# Fitting a minibinder to a GIY-YIG nuclease family protein

The site on this GIY-YIG nuclease family protein from Paenibacillus poses a problem of mixed chemistry. Aromatic and aliphatic side chains, which favor burial, lie among arginines and serines, whose polar groups need water or a partner. A binder has to cover the former without stranding the latter.

Target sequence: MEQERVIGVYEVTNTKNGRVFVGSSSNMNGAWSRARFELGFGVHPNKELQSDWKTYGADAFEFQVADQLKLKDKLRHDYKDVLDLTGEGEAARKMRDLRKDAIKLEEKWLELLREQGKNVYNK

Starting binder, a helical protein of 87 residues: GSKFFKIAVKLAEKLLRKVFRLLGSEDPDEEDEKEIEELFVNAQDFIQDLILLNDDDDPEEREKLKDMLRKVRKFKRDFERKIEARR

Here is the predicted structure of the unmutated complex.
């Protein structure tokens, strides 16, 4: 029984100041756990988000799925073997392409938030 | 570029410290073991994502990232053996 992989865009909102970080993931089921892991270890690439995480604490932040790539059933992948997905095969190439598509969707979502006047962490 | 590999190295170092701290002077209980397992899952997921984001023009960095992922997986297996041996 394989769980369907969701690839898409999420928001992490600082509830104390309303500021939003927009990210993307090739595995949305674990995206919040992974974001908390990155911020907790101090390795998150966004320095202002990292700083506010330290200042306001983890409990100040909320996670929300914003959008996802629309995948046809034929394009679903078996994601049990993570190492094989990072190889040189056709499935690995498809995943890299899908990850790039997620970045494009992230950029579109970020532009939407900026047009709405939202205060974002993204540069 | 080498940016992704440097990030992966930093993560691996912090992962190692955290795991050894949880193993510390006390035997890990079931909650500690679950926390450590989640750390390994998140670390592997993180490095995999860096591999997916790697530019196709930089195969050397991609191989370094794959090697790092293998090392993290080996460390997880070694950790599991140490826990089993302590019992």
């Amino acid at each position: 029984m394989e769980q369907e992989r969701v690839i898409g865009v999420y928001e992490v909102t600082n509830t104390k100041n309303g500021r939003v970080f927009v990210g993307s993931s090739s595995n949305m089921n674990g995206a919040w756990s992974r974001a908390r892991f990155e911020l907790g270890f101090g390795v998150h690439p966004n320095k202002e988000l990292q700083s506010d995480w330290k200042t306001y604490g983890a409990d100040a932040f909320e996670f929300q799925v914003a959008d996802q790539l629309k995948l046809k059933d034929k394009l679903r992948h078996d994601y049990k073997d993570v190492l094989d997905l990072t190889g040189e095969g056709e499935a690995a190439r498809k995943m890299r392409d899908l990850r790039k598509d997620a970045i494009k969707l992230e950029e579109k979502w970020l532009e939407l938030l900026r047009e709405q006047g939202k205060n974002v962490y993204n540069k | 570029g080498s940016k992704f590999f440097k990030i992966a190295v930093k993560l691996a170092e912090k992962l190692l410290r955290k795991v050894f701290r949880l193993l510390g002077s006390e035997d890990p209980d079931e909650e500690d073991e679950k926390e450590i397992e989640e750390l390994f899952v998140n670390a592997q997921d993180f490095i995999q994502d860096l591999i997916l984001l790697n530019d196709d023009d930089d195969p050397e960095e991609r191989e370094k990232l794959k090697d790092m992922l293998r090392k993290v997986r080996k460390f997880k297996r070694d950790f599991e053996r140490k826990i089993e041996a302590r019992r």

All structures and binding outcomes here come from prediction, and none has been measured. Each variant is compared with its parent, the best design up to that point. Replacements always refer to the binder.

## L52H

Leu52, on the binder's second helix, packs against the target's Met95, Arg96 and Arg99. With histidine here, the model finds the variant far less likely to bind. It gives no reliable placement for the binder. A polar ring is probably a poor match for methionine and the hydrocarbon stems of arginines.

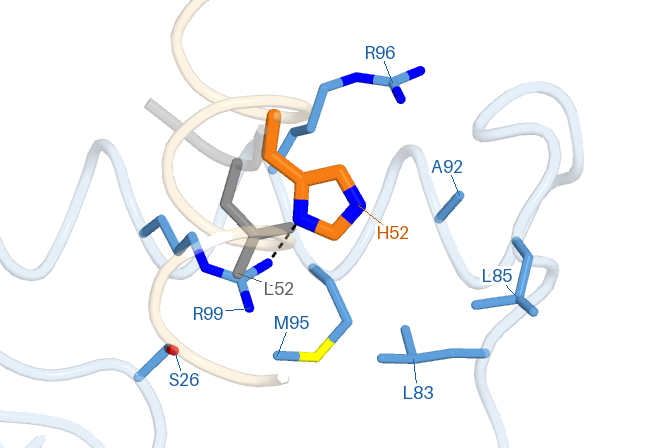
L52H near the target's Met95, Arg96 and Arg99, with the old side chain gray, the new one orange and target residues blue. Only one of the repeated predictions is pictured each time, with dashes for its possible hydrogen bonds; the description keeps to bonds found in a majority of the models.

## N42G

Asn42, also on helix 2, hydrogen-bonds to the target's Ser33 and rests on Phe37. By the model, the glycine variant is more likely to bind, and it becomes the parent. Gly42 hardly contacts the target, but the binder's Glu38 gains a salt bridge to Arg36, its Val41 meets Ser33 and its Ala43 meets Phe37. Some other contacts lapse. Removing the side chain may let the helix settle more favorably.

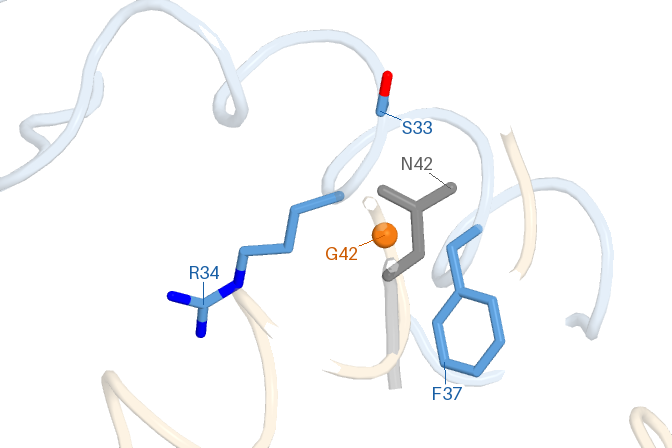
N42G beside the target's Ser33, Arg34 and Phe37.

## E38D and D49E

On helix 2, the binder's Glu38 bonds with the target's Ser33 and Arg36, while Asp49 forms salt bridges to Arg34 and Arg99. Shortening the first acid and lengthening the second raises the predicted likelihood of binding, so both replacements carry forward. The existing pairings survive, Glu49 adds hydrogen bonds to the side chain and backbone of the target's Ser26, and the binder's Asp45 pairs with Arg34. Glutamate's extra reach is a plausible cause, though neither replacement is tested alone.

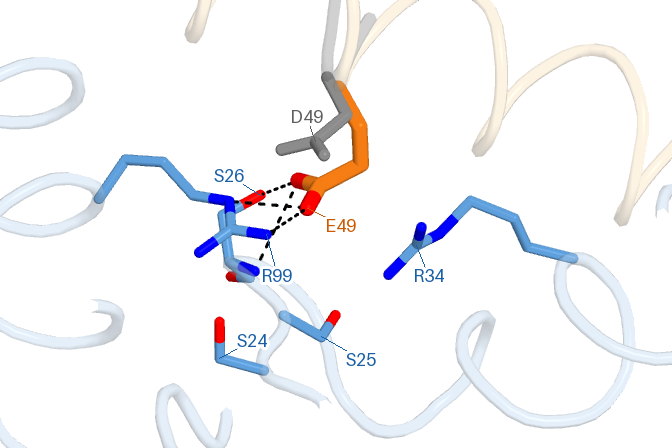
D49E among the target's Ser26, Arg34 and Arg99.

## I51V and R62L

Ile51 on helix 2 touches the target's Thr86, and Arg62 on helix 3 sits near the like-charged Arg96. The modelled chance of binding stays about level, and the parent stands. Val51 only grazes the target's Leu85, Leu62 makes no lasting contact, and helix 1 trades some contacts for others. Lost packing may offset relieved repulsion, or neither may matter much.

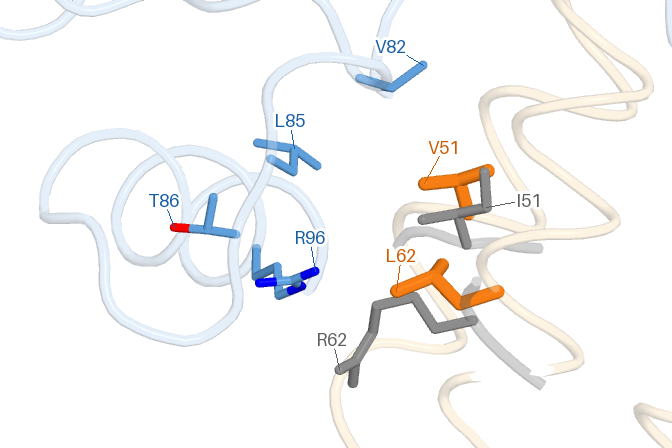
I51V and R62L with the target's Leu85, Thr86 and Arg96.

## K18R, V41T and R62K

Lys18 on helix 1 lies against the target's Phe41, the binder's Val41 touches Ser33, and Arg62 is still near Arg96. The model rates this variant about as likely to bind as the parent, which is kept. Arg18 and Thr41 retain the old contacts, as suits similar shapes, and Lys62 has no steady partner.

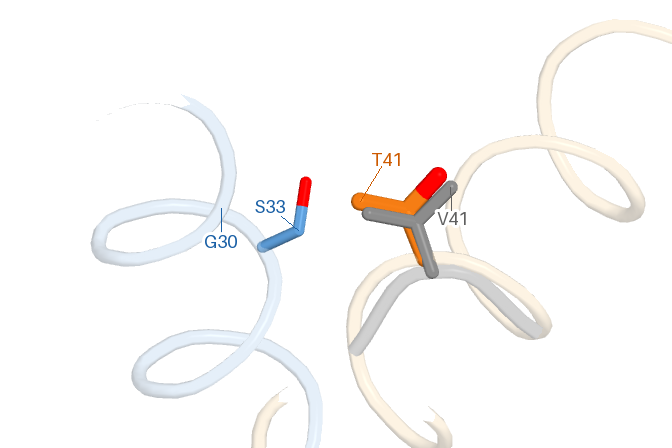
V41T beside the target's Gly30 and Ser33.

## D38H and L69E

Asp38 bonds with the target's Ser33 and Arg36, whereas Leu69 on helix 3 just brushes Leu83. Binding becomes less likely in the model, and both replacements are dropped. His38 hydrogen-bonds to Arg36 but loses the salt bridge and the Ser33 bond, and Glu69 finds no partner. Either change could be responsible.

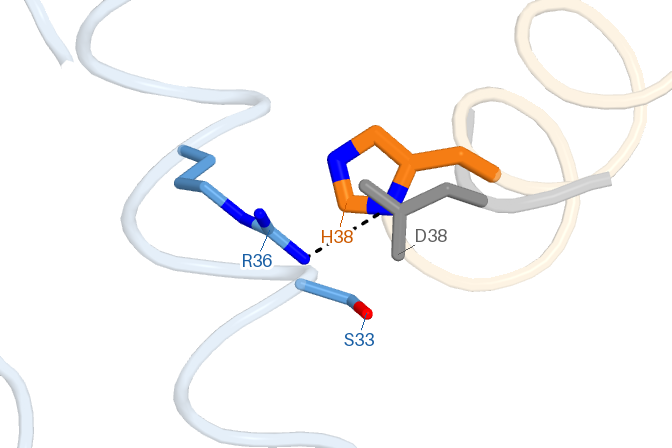
D38H with the target's Ser33 and Arg36.

## D38L

Here Asp38, the partner of the target's Ser33 and Arg36, is replaced alone. This variant is also less likely to bind, by the model, and is set aside. Leucine can neither hydrogen-bond through its side chain nor pair with a charge, and it scarcely reaches either residue. Together with the histidine result, this suggests the position wants an acid.

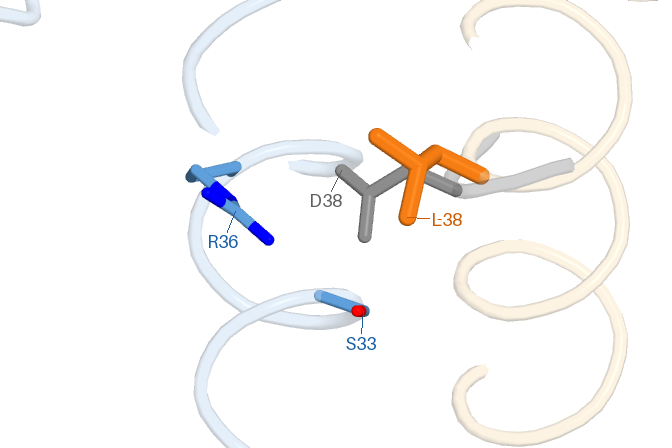
D38L with the target's Ser33 and Arg36.

## A43L and E49S

The binder's Ala43 touches the target's Phe37, and Glu49 links Ser26, Arg34 and Arg99. The predicted likelihood of binding falls steeply, so the parent stays. No dependable complex emerges. Serine lacks the charge and reach to hold the arginines, a likely explanation, although this variant cannot separate it from the added bulk at 43.

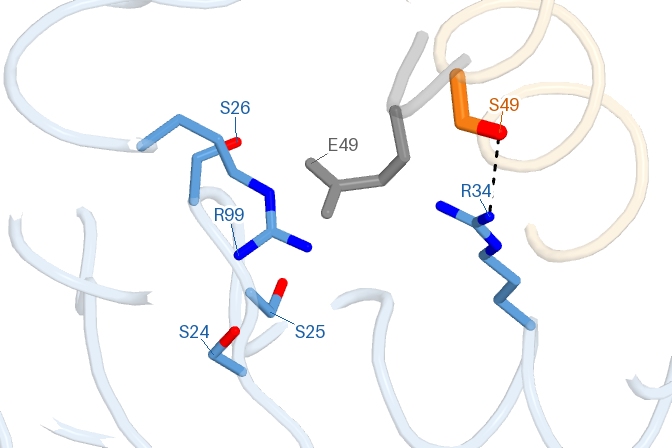
E49S near the target's Ser26, Arg34 and Arg99.

## K14G, I51L and L52I

Lys14 on helix 1 contacts the target's Phe41, Ile51 contacts Thr86, and Leu52 contacts Met95, Arg96 and Arg99. The model sees binding as neither more nor less likely, and nothing carries forward. Gly14 nearly loses touch, while Leu51 and Ile52 keep their predecessors' partners. The binder's Glu49 also gives up its salt bridge to Arg34. Position 52 apparently accepts either aliphatic isomer.

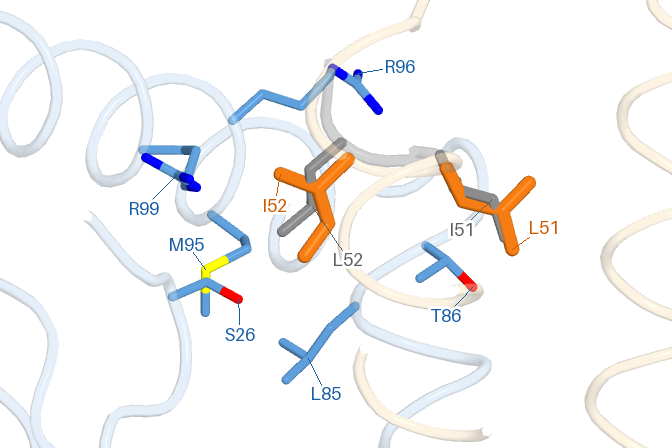
L52I and I51L against the target's Thr86, Met95, Arg96 and Arg99.

## A43L and D56E

The binder's Ala43 rests on the target's Phe37, and Asp56, in the loop after helix 2, has no steady contact in this parent. The variant is more likely to bind, by the model, and takes over as parent. Leu43 packs on Phe37, Glu56 remains unpartnered, and the binder's Leu39 leaves Phe41. Leucine may cover the ring better, though the credit cannot be divided. Its acceptance here points to E49S as the cause of the earlier collapse.

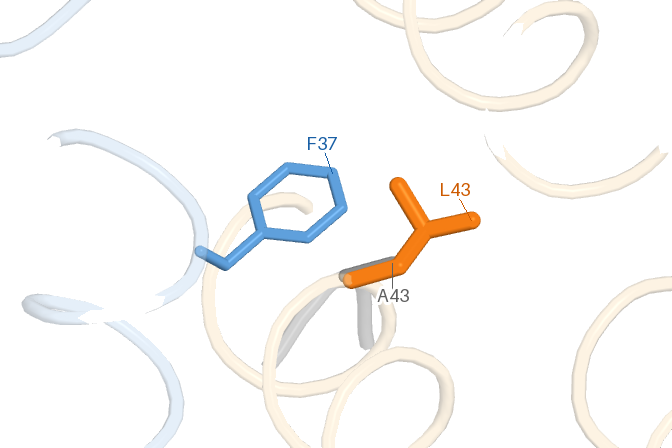
A43L against the target's Phe37.

## K3R and F46M

Lys3 on helix 1 has no lasting target contact, while Phe46 on helix 2 packs against the target's Arg34, Phe37 and Glu38. The predicted odds of binding hardly move, and the parent is retained. Arg3 stays free, and Met46 keeps Arg34 and Phe37 but loses Glu38. A large nonpolar side chain seems sufficient, aromatic or not.

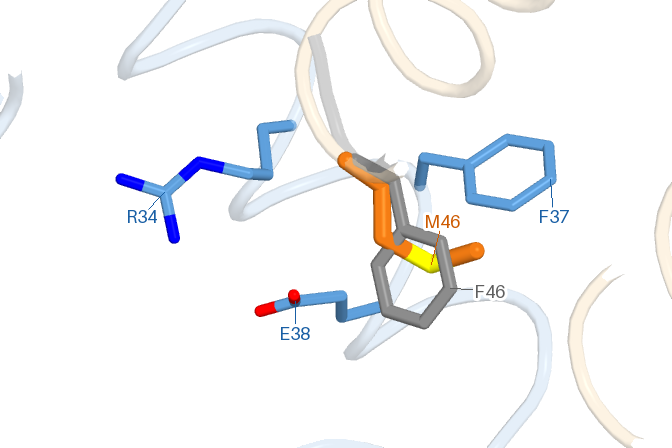
F46M among the target's Arg34, Phe37 and Glu38.

## V41Y and L52H

The binder's Val41 touches the target's Ser33, and Leu52 lies on Met95, Arg96 and Arg99. According to the model, the variant is much less likely to bind, and it is discarded. Its placement is uncertain, as with L52H alone. Histidine could therefore explain the whole loss, leaving tyrosine's effect unknown.

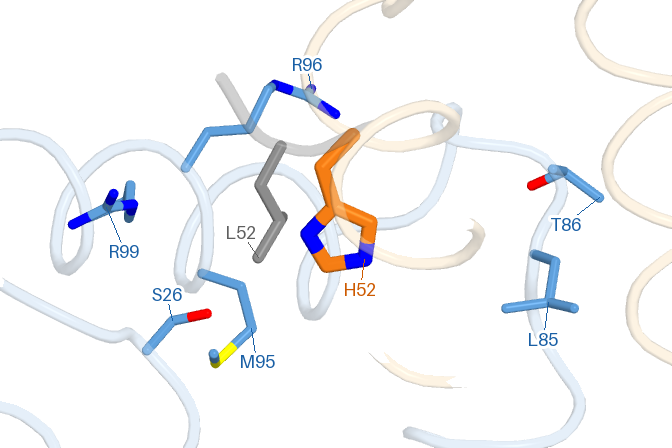
L52H near the target's Met95, Arg96 and Arg99.

## K66R

Lys66 on helix 3 packs against the target's Thr86. Arginine leaves the modelled likelihood of binding essentially unchanged and is not adopted. Yet Arg66 hydrogen-bonds to the Thr86 side chain and to the backbone of Leu83 and Thr86. Such bonds may merely replace those made with water.

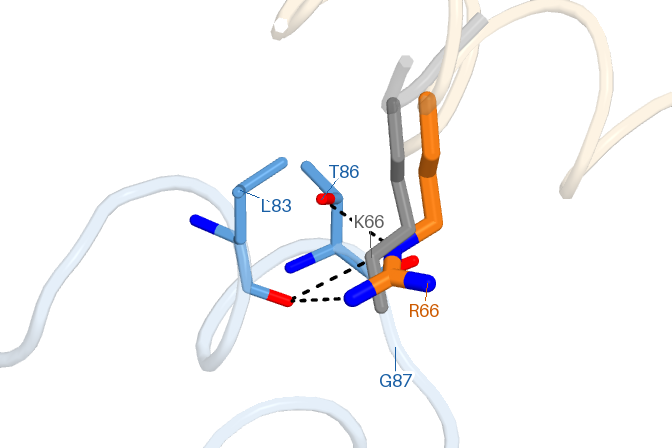
K66R beside the target's Leu83, Thr86 and Gly87.

## L15E and D55E

Leu15 on helix 1 lightly touches the target's Phe41, and the loop residue Asp55 forms salt bridges to Arg96 and Lys100. The model makes binding far less likely, so the parent remains. Glu15 now presses on Phe41, and Glu55 keeps the Lys100 bridge but only packs on Arg96. A carboxylate against an aromatic ring may be costly, as may the lost pairing. New contacts with the target's Tyr79 evidently do not compensate.

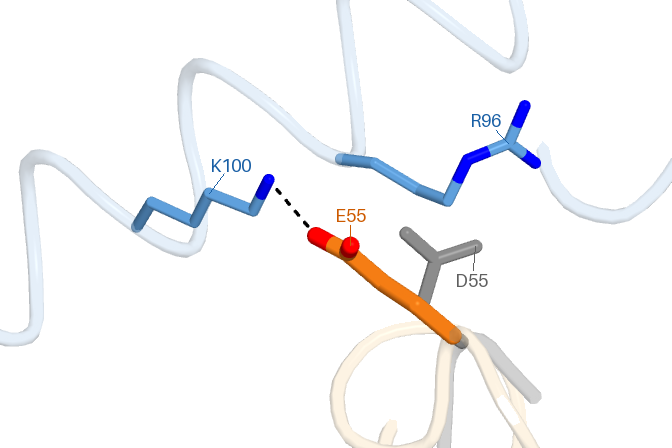
D55E with the target's Arg96 and Lys100.

## L22I, E31A and N54V

Leu22 on helix 1 and the loop residues Glu31 and Asn54 all lack steady target contacts. Replacing them together makes binding more likely, by the model, and gives a new parent. Ile22 reaches the target's Phe41, while Ala31 and Val54 stay uninvolved. The binder's Leu15 now packs on the target's Phe37, Phe41 and Val43, as Leu11 and Lys14 lose aromatic contacts. Helix 1 may fit this patch better, but no single replacement can be credited.

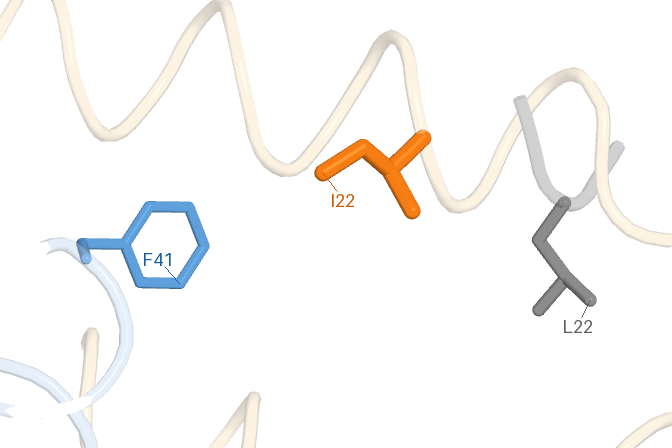
L22I beside the target's Phe41, with the old binder laid onto the new pose.

## E35A

Glu35 on helix 2 has no steady contact with the target. With alanine there, the variant is less likely to bind in the model and is not kept. Ala35 makes no contact either, but the binder's Leu15 loses its packing while Leu11 and Lys14 return to the aromatic patch. The contacts do not explain how position 35 causes this shift.

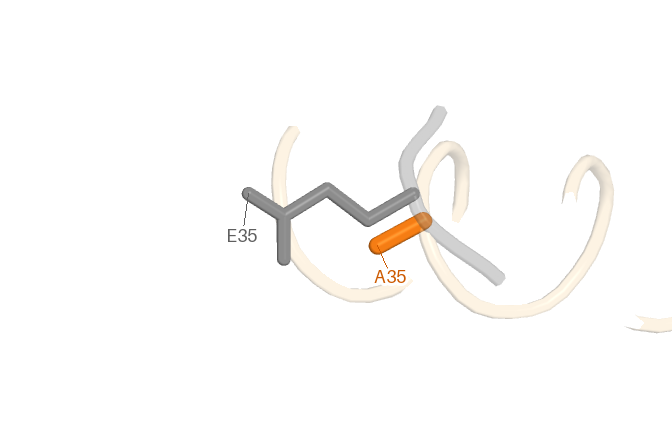
E35A, with no target residue close enough to be drawn.

## The final design

The best design carries L22I, E31A, E38D, N42G, A43L, D49E, N54V and D56E. By the model, it is far more likely to bind than the starting design, and its interface is confidently predicted.

Final sequence: GSKFFKIAVKLAEKLLRKVFRILGSEDPDEADEKEIEDLFVGLQDFIQELILLVDEDDPEEREKLKDMLRKVRKFKRDFERKIEARR

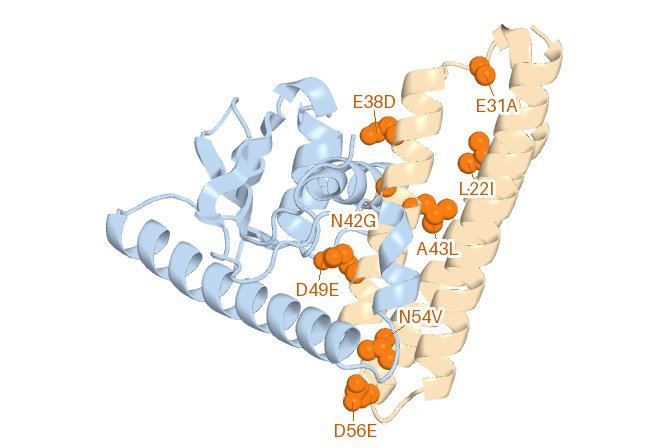
The final complex, with the target pale blue, the binder pale orange and side chains that differ from the start as orange spheres.

## What this target wants

The predictions favor nonpolar cover for the target's Phe37, Phe41 and Val43, supplied by binder positions 15, 19, 22, 39, 43 and 46. They also favor leucine or isoleucine at 52, against the target's Met95 and Arg99, and glycine over asparagine at 42.

The target's arginines are best met by acids in these models: aspartate at binder position 38 for Arg36 and Ser33, and glutamate at 49 for Arg34, Arg99 and Ser26. Positions 51, 62 and 66 seem more forgiving.

The predictions argue against histidine at 52, removing the acid at 38 and alanine at 35. Less certainly, because other replacements came with them, they disfavor serine at 49 and glutamate at 15 or 55.